# Mutating a nanobody against the sulfurtransferase TusD

The target was the sulfurtransferase TusD from *Pseudidiomarina aestuarii*.

Target sequence: MAALVLALHQSLDEGVPLQQSSLLAYHYAQAALLSGHQILQVFFYQDAVQLARCDLHDPLLKTTQQLWQQLAQQHDFDLVYCATIAEREFGLQREDIAVGFIGAGVTEFAQAAARANRVLQF

Starting nanobody, numbered sequentially along the chain: QVQLQESGGGLVQAGGSLRLSCAASGSTFSIYAVGWYRQAPGKEREFVAGILRGGLAFYADSVKGRFTISRDNAKNTVYLQMNSLKPEDTAVYYCAVLREGGEVYGGRDPSEYDYWGQGTQVTVSS

A model of the two together, with the target as the first chain:
Amino acid sequence: MAALVLALHQSLDEGVPLQQSSLLAYHYAQAALLSGHQILQVFFYQDAVQLARCDLHDPLLKTTQQLWQQLAQQHDFDLVYCATIAEREFGLQREDIAVGFIGAGVTEFAQAAARANRVLQF
Amino acid sequence: QVQLQESGGGLVQAGGSLRLSCAASGSTFSIYAVGWYRQAPGKEREFVAGILRGGLAFYADSVKGRFTISRDNAKNTVYLQMNSLKPEDTAVYYCAVLREGGEVYGGRDPSEYDYWGQGTQVTVSS
Repeated sequence: MAALVLALHQSLDEGVPLQQSSLLAYHYAQAALLSGHQILQVFFYQDAVQLARCDLHDPLLKTTQQLWQQLAQQHDFDLVYCATIAEREFGLQREDIAVGFIGAGVTEFAQAAARANRVLQF
Repeated sequence: QVQLQESGGGLVQAGGSLRLSCAASGSTFSIYAVGWYRQAPGKEREFVAGILRGGLAFYADSVKGRFTISRDNAKNTVYLQMNSLKPEDTAVYYCAVLREGGEVYGGRDPSEYDYWGQGTQVTVSS
């Protein structure tokens, strides 16, 4: 059993490869949990902060967000978005954020990463 | 909606220890983060420690190394172990719940917490 932190940093735009990376991370997380590993945190930074929006319209992104929300609720891990990037790059405020996501900075990510056996980037 | 009940306060000599508990009840909401704050007479309420659902903990500089926060999600209870207590730790200690969409930068902004307990007195004699 390993303690994991997952970091999502690739863009979740309308381009095909970037949408696939967020689902890849989800499937990895689900497989890791089924294998008896623990997830401490999933950290959304750079363009991936947009997956935390409450107003997603793209059906694939919306489904991916819902899958993350359900998995985190079921397994008691944190969905953390980089609040600095969300505000500075995308103008997102707290009211723009979906249920189940917590804003934090890189210091909080580093603290979680220091507790983990492995940090995986997607 | 949510009721928070602190317990475990009391009188202790300097260098001693206390363990505070915060039990949440009243609704089936998701608790994403819990914080401990304290307020000494004549002072503003200040952050002590906070913990996320996934176990990531944050501490004020004044308590690092002496206080440990933990949570039991199955019991909806958060604990604050306070060791090496000093007279300046004397205060009413409050627990609070961070709502969804909130931000955690070391847990310093009490306005991000929507639900507060009634408080428990901790008195550290010299």

All structures and effects on affinity described here came from computational prediction, and none was measured.

## Design 1

Leu52→Gly/Gly55→Arg/Leu56→Phe altered the nanobody's CDR2. Leu52 had rested against target Asp78, Gly55 had grazed target Asp78 and Arg115, and Leu56 had lain on the target's helical Glu108, Gln111 and Ala112. The mutations were expected to reduce affinity sharply. No reliable binding mode emerged, so the cause could not be traced.

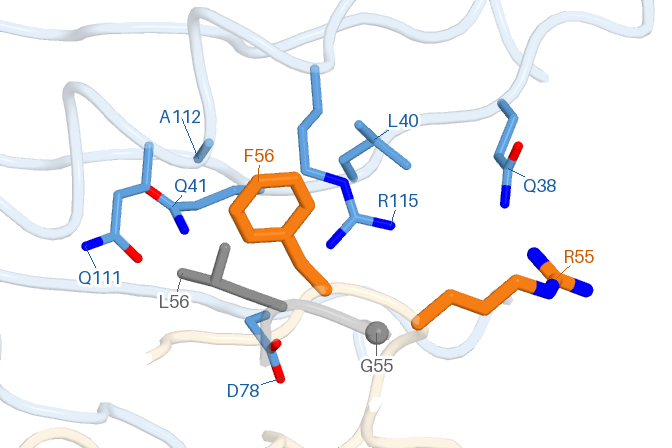
Leu56→Phe and Gly55→Arg near target Asp78, Gln111, Ala112 and Arg115, with old side chains gray, new ones orange and target residues blue. Only one of the repeated predictions is pictured each time, with dashes for its possible hydrogen bonds; the description keeps to bonds found in a majority of the models.

## Design 2

Gly55→Leu/Gly102→Leu replaced two glycines of the starting nanobody, one at the edge of the interface and one in CDR3, hydrogen-bonded backbone to backbone with target Gly103. This pair was expected to reduce affinity. Leu55 still only brushed the target, Leu102 made no lasting contact, and binder Tyr32 left target Gly100 and Ile102. The leucines may have restricted the loops while adding little packing.

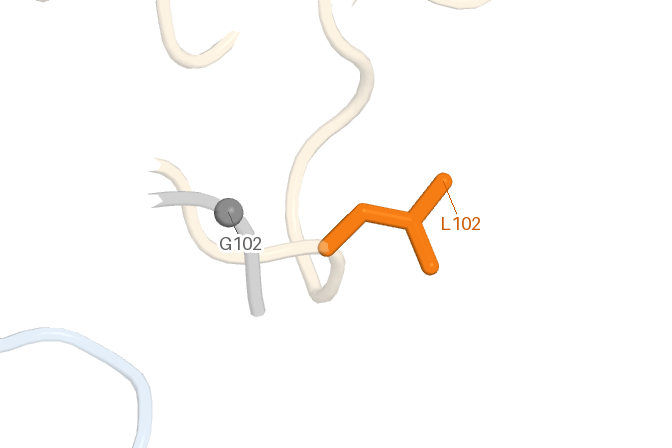
Gly102→Leu, with the old binder laid onto the new pose and no target residue close enough to draw.

## Design 3

In Phe29→Leu/Leu56→Met/Glu100→Arg, the CDR1 phenylalanine had lacked a stable contact, Leu56 had covered the target's Glu108 helix, and CDR3 Glu100 had touched target Val99. The combination was expected to enhance affinity and became the running best.

Leu29 reached target Gln73, and Met56 lay on target Gln111, Ala112 and Arg115. Arg100 stretched along the target's Ile97–Val99 loop and hydrogen-bonded to the Ile97 backbone, while binder Arg99 gained a backbone bond to target Gly100. This fuller grip plausibly outweighed both the like charge of nearby target Arg94 and the hydrogen bonds lost by binder Val104 and Gly106, though no mutation could be credited alone.

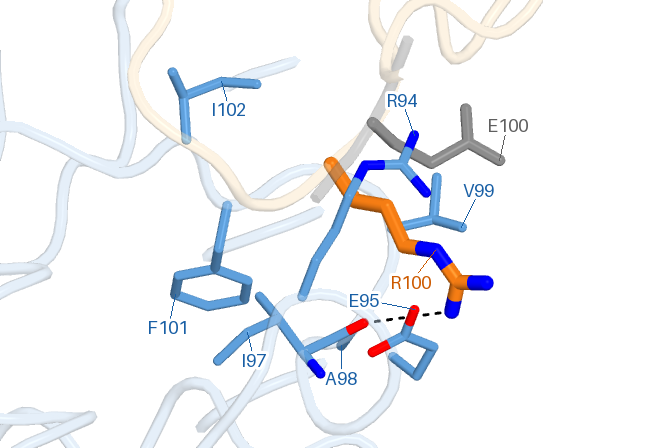
Glu100→Arg beside target Arg94, Ile97, Ala98 and Val99.

## Design 4

Gly55→Gln/Gly102→Asn put polar side chains on the glycines that skirted target Asp78 and Arg115 and bonded to target Gly103, respectively. Affinity was expected to fall relative to the running best. The nanobody shifted, Gln55 remained peripheral, and Asn102 lost the bond and only skimmed target Val99. Since leucines had also fared poorly, this pair of positions may favor glycine's small size and flexibility.

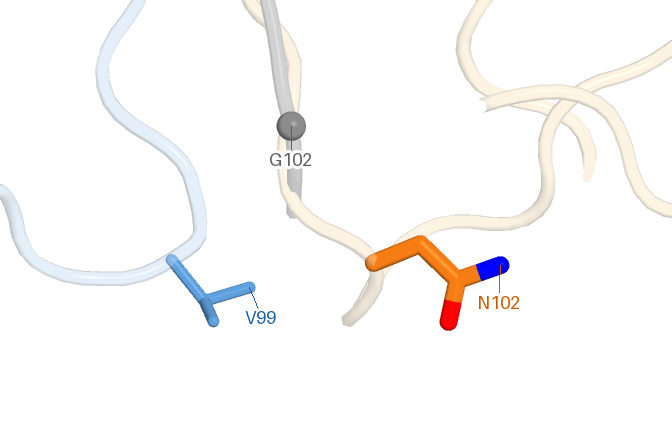
Gly102→Asn near target Val99, with the old binder laid onto the new pose.

## Design 5

Leu52→Gly/Leu98→Phe/Glu112→Trp changed a residue resting on target Asp78, one lightly touching target Arg94 and Ile102, and one whose backbone bonded to Arg94. A large reduction in affinity was expected. The pose moved, with Gly52 scarcely reaching the target and Phe98 holding no contact. Trp112 leaned on target Arg94, but binder Arg99 lost its bond to target Gly100. Removing the side chain at 52 may have taken away a support for CDR2.

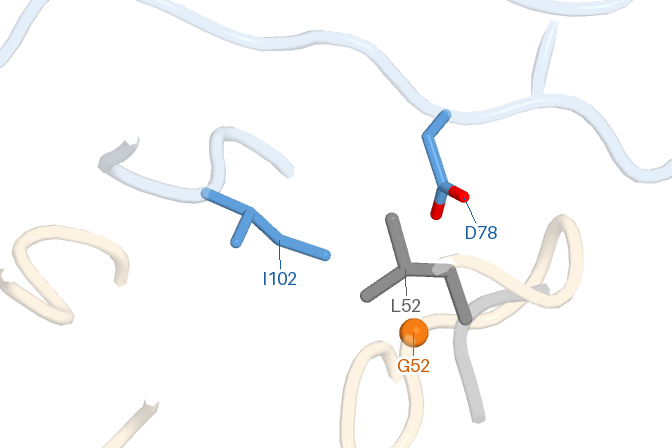
Leu52→Gly near target Asp78 and Ile102.

## Design 6

Tyr32→Gln/Leu52→Lys replaced the CDR1 ring lying over target Val99, Gly100 and Ile102, and the leucine against target Asp78. These mutations were expected to enhance affinity, making this the running best.

Gln32 kept the contacts with target Gly100 and Ile102. Lys52 still lay on target Asp78 and formed a salt bridge with Glu108, while binder Arg53 gained one with target Asp76. Better charge pairing with this acidic patch was a likely contributor.

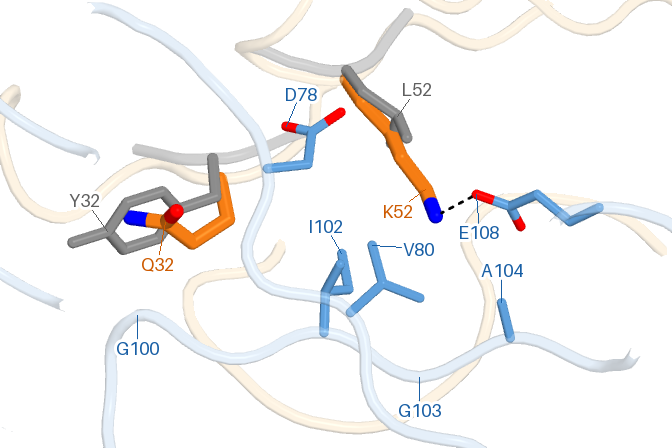
Leu52→Lys and Tyr32→Gln with target Asp78, Gly100, Ile102 and Glu108.

## Design 7

Gly54→Arg/Arg100→Tyr/Gly101→Met involved three hydrogen-bonding residues. The backbones of Gly54 and Gly101 had bonded to target Asp78 and Phe101, and Arg100 had bonded to target Ile97. The design was expected to reduce affinity greatly, and it could not be placed on the target with confidence. Bulky replacements for the glycines may have obstructed the close backbone approach.

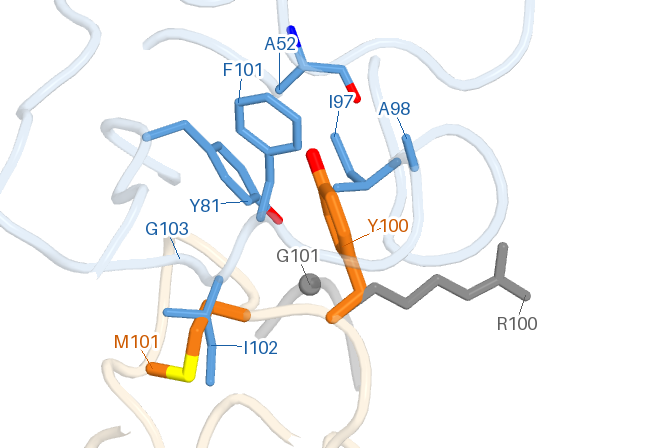
Arg100→Tyr and Gly101→Met laid onto the earlier pose, near target Tyr81, Ile97, Ala98 and Phe101.

## Design 8

Arg53→Asp/Gly102→Leu reversed the charge paired with target Asp76 and enlarged the glycine bonded to target Gly103. Affinity was expected to drop steeply, and the pose was uncertain. An aspartate facing target Asp76 and Asp78 would probably be repelled, although Leu102 may have shared the blame.

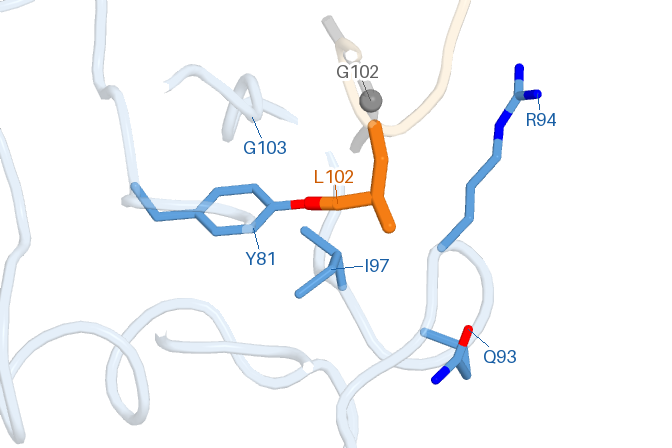
Gly102→Leu near target Tyr81, Arg94, Ile97 and Gly103.

## Design 9

Before Gly54→Asn/Arg100→Gln/Asp114→Glu, Gly54 had bonded to target Asp78, Arg100 had followed the target's Ile97–Val99 loop, and Asp114 had formed a salt bridge with target Arg94. The expected effect was a large reduction in affinity.

Gln100 preserved the loop contacts, and Asn54 bonded to target Asp78 and the Leu40 backbone. However, Glu114 lost the salt bridge, and binder Arg99 came near the like-charged target Arg94. Binder Lys52, Met56 and Phe58 also lost their packing on target Glu108. These losses apparently outweighed the new bonds, which included a salt bridge from Lys52 to target Asp78.

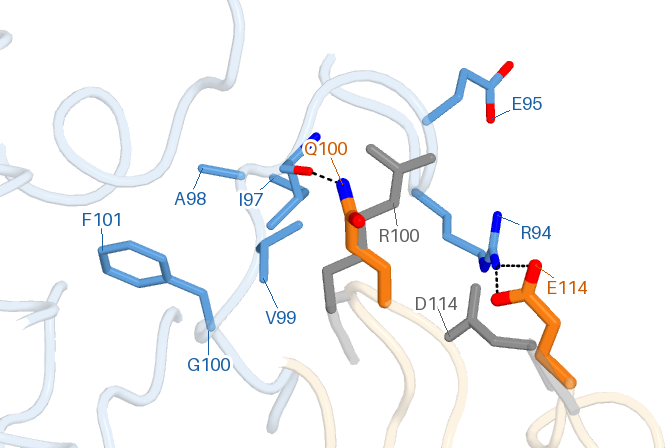
Arg100→Gln and Asp114→Glu with target Arg94, Ile97, Ala98 and Val99.

## Design 10

Arg100→Leu/Val104→Thr changed the arginine on the target's Ile97–Val99 loop and a CDR3 valine that by then had no persistent contact. This was expected to reduce affinity severely, and no dependable pose was found. Leucine's side chain cannot hydrogen-bond to the target's Ile97 backbone, which may have mattered, though keeping that bond had not rescued design 9.

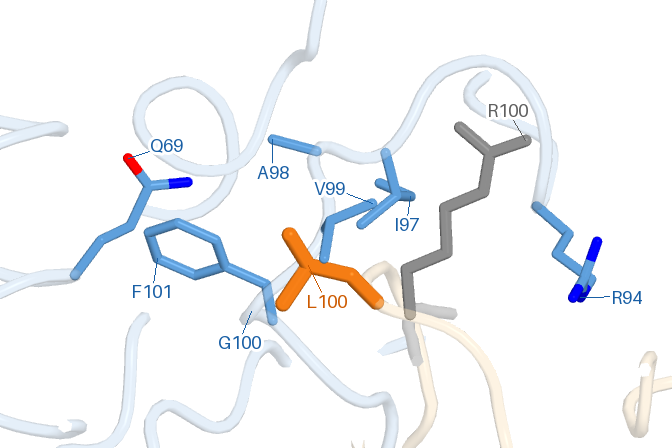
Arg100→Leu laid onto the earlier pose, beside target Arg94, Ile97, Ala98 and Val99.

## Design 11

Arg53→Tyr/Met56→Leu/Leu98→Phe replaced residues that had engaged target Asp76, the Glu108 helix and Ile102, respectively. Much lower affinity was expected, with no trustworthy complex. Leu56 had been compatible with the starting pose, so suspicion fell more on the lost charge at 53 or the larger ring at 98.

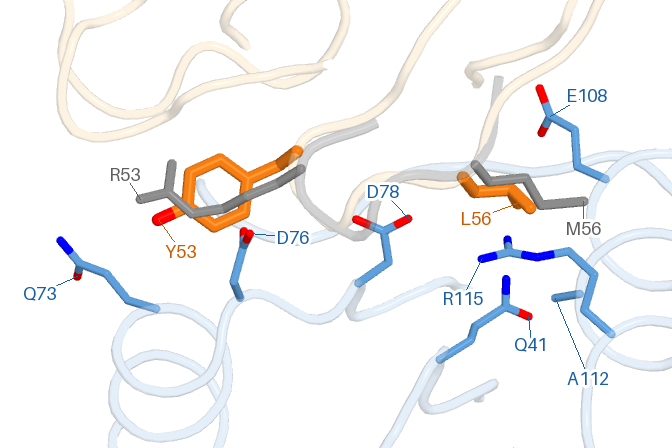
Met56→Leu and Arg53→Tyr near target Asp76, Asp78, Glu108, Ala112 and Arg115.

## Design 12

Arg99→His/Arg100→Ile exchanged adjacent CDR3 arginines. The first had rested on target Val99 and paired its backbone with Gly100, and the second had run along target Ile97–Val99. The pair was expected to reduce affinity markedly. The binding mode was unresolved, perhaps because shorter, stiffer side chains could not follow this loop.

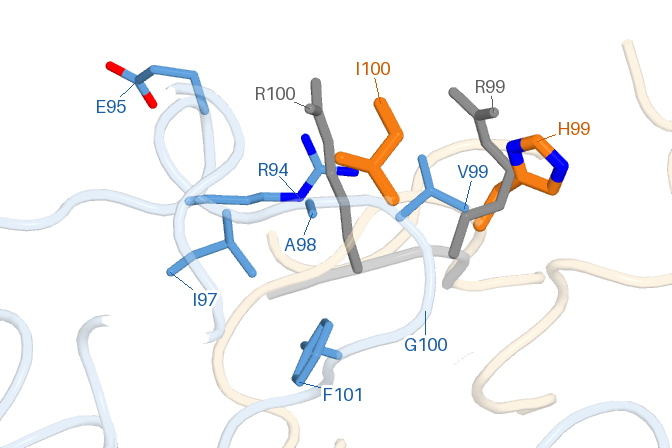
Arg100→Ile and Arg99→His laid onto the earlier pose, along target Ile97 to Phe101.

## Design 13

Gln32→Tyr/Arg53→Ile/Arg99→Glu restored the original ring beside target Gly100 and Ile102 and removed the arginines contacting target Asp76 and Val99. A major loss of affinity was expected, and the nanobody found no convincing position. Because earlier poses had accommodated Tyr32, the arginine replacements were the likelier cause.

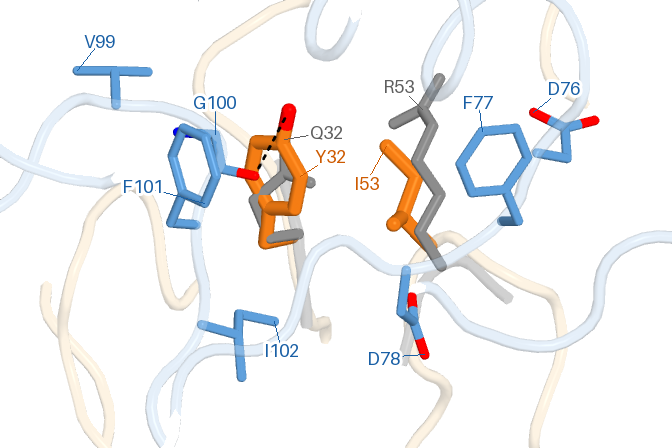
Gln32→Tyr and Arg53→Ile near target Asp76, Asp78, Gly100 and Ile102.

## Design 14

Arg53→Gly/Phe58→His/Gly101→Asn altered the salt-bridge partner of target Asp76, the CDR2 ring on target Glu108, and the glycine paired with target Phe101. Together they were expected to reduce affinity drastically. Without a credible pose, one could only infer that CDR2 and CDR3 had perhaps both lost their hold.

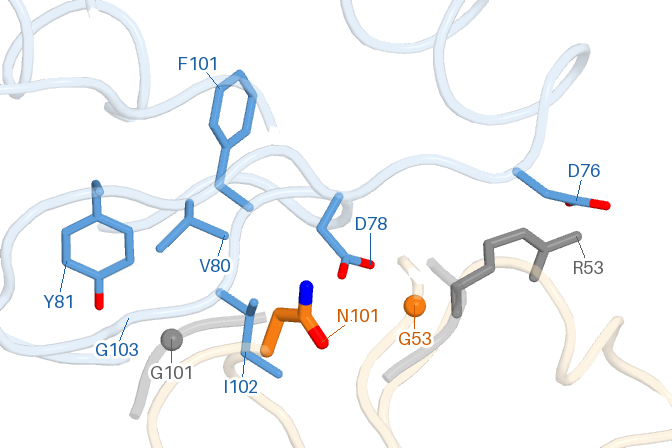
Gly101→Asn and Arg53→Gly laid onto the earlier pose, near target Asp76, Asp78, Tyr81 and Phe101.

## Design 15

With Phe58→Ser/Arg99→Lys/Gly101→Leu, the mutated residues had contacted target Glu108, Val99 and Gly100, and Phe101, in that order. Affinity was expected to decline sharply, and the placement was unreliable. Lysine conserved the charge at 99, so crowding at 101 or lost packing at 58 seemed more plausible explanations.

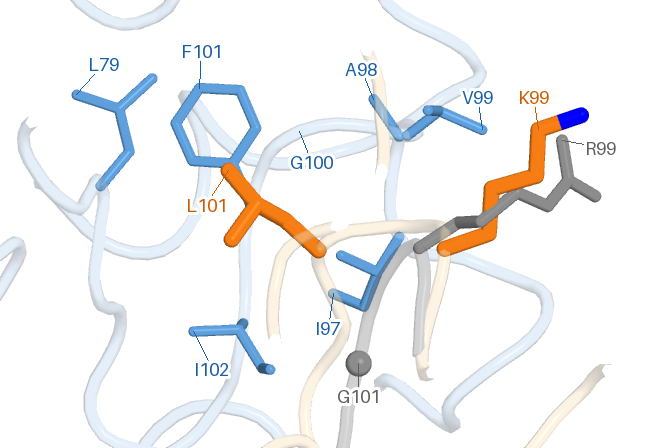
Arg99→Lys and Gly101→Leu laid onto the earlier pose, near target Val99, Gly100, Phe101 and Ile102.

## Design 16

Met56→Arg/Gly101→Met/Glu112→Tyr changed the methionine on the target's Glu108 helix, the glycine bonded to target Phe101, and the glutamate against target Arg94. This set was expected to reduce affinity substantially and gave no well-defined complex. Like the other Gly101 replacements, it suggested little room for a side chain there, although that position was never mutated alone.

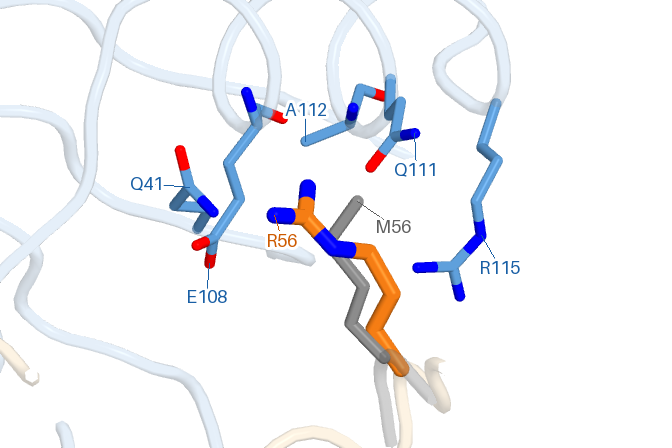
Met56→Arg laid onto the earlier pose, near target Glu108, Gln111, Ala112 and Arg115.

## Design 17

Lys52→Leu/Phe58→Trp/Val104→Lys restored the original leucine in place of the lysine that touched target Asp78 and paired with Glu108. It also enlarged the ring on Glu108 and put a charge where Val104 had lacked a stable contact. The design was expected to enhance affinity greatly and became the running best.

Leu52 stayed on target Asp78, Trp58 made no lasting contact, and Lys104 now lay against target Glu108. Binder Tyr105 gained packing on target Val80 and Ile102 and a hydrogen bond to Gln41. This reseating of CDR3 probably more than repaid the lost salt bridge and the bond lost by binder Gly102, though the mutations' separate contributions were unresolved.

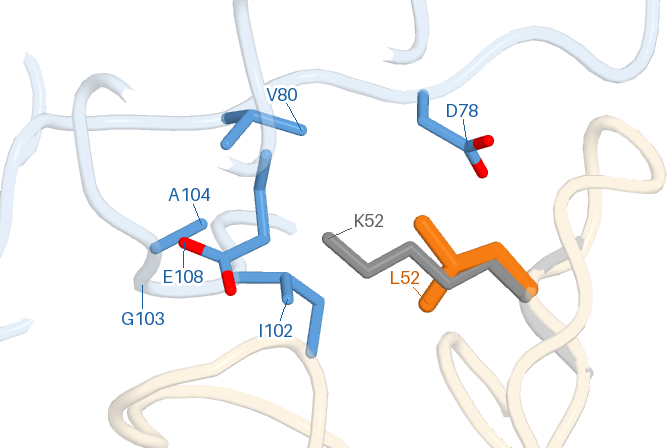
Lys52→Leu near target Asp78, Val80, Ile102 and Glu108.

## What the predictions favor against TusD

Design 17 was the best overall, with a confidently modelled interface and much higher expected affinity than the start. It carried Phe29→Leu/Tyr32→Gln/Leu56→Met/Phe58→Trp/Glu100→Arg/Val104→Lys.

Final sequence: QVQLQESGGGLVQAGGSLRLSCAASGSTLSIQAVGWYRQAPGKEREFVAGILRGGMAWYADSVKGRFTISRDNAKNTVYLQMNSLKPEDTAVYYCAVLRRGGEKYGGRDPSEYDYWGQGTQVTVSS

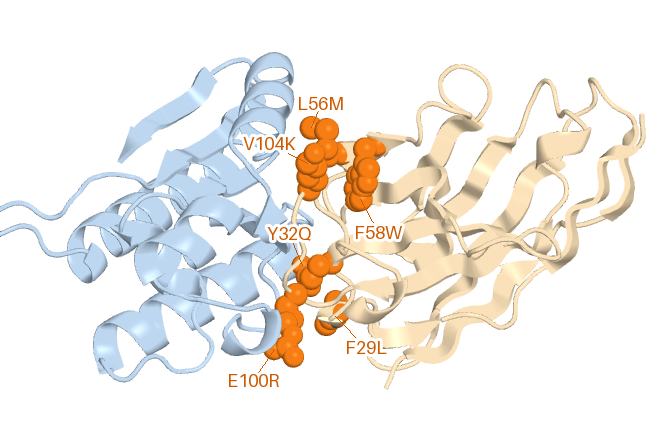
The final complex, with the target pale blue, the binder pale orange and side chains that differ from the start as orange spheres.

The predictions favored a CDR3 that followed the target's Ile97–Ala104 segment through backbone hydrogen bonds. That meant long arginines at binder positions 99 and 100 and glycine at 101. Tyr105 supplied a ring against target Val80 and Ile102, with Leu98 and Gln32 also covering Ile102, while an acidic Asp114 paired with target Arg94.

At the target's acidic Asp76 and Asp78, the preference was for a positive Arg53, a small Gly54 and a side chain of some length at 52, either leucine or lysine. A flexible, nonpolar Met56 suited the target helix at Ala112 and Arg115. Both later improvements placed a lysine by target Glu108, from position 52 or 104.

The predictions disfavored replacing Arg53, Arg99 or Arg100, adding side chains to glycines 54, 55, 101 or 102, cutting position 52 back to glycine, and putting aromatic rings at 98 or 112. Since every design combined mutations, these preferences remain inferences about individual positions.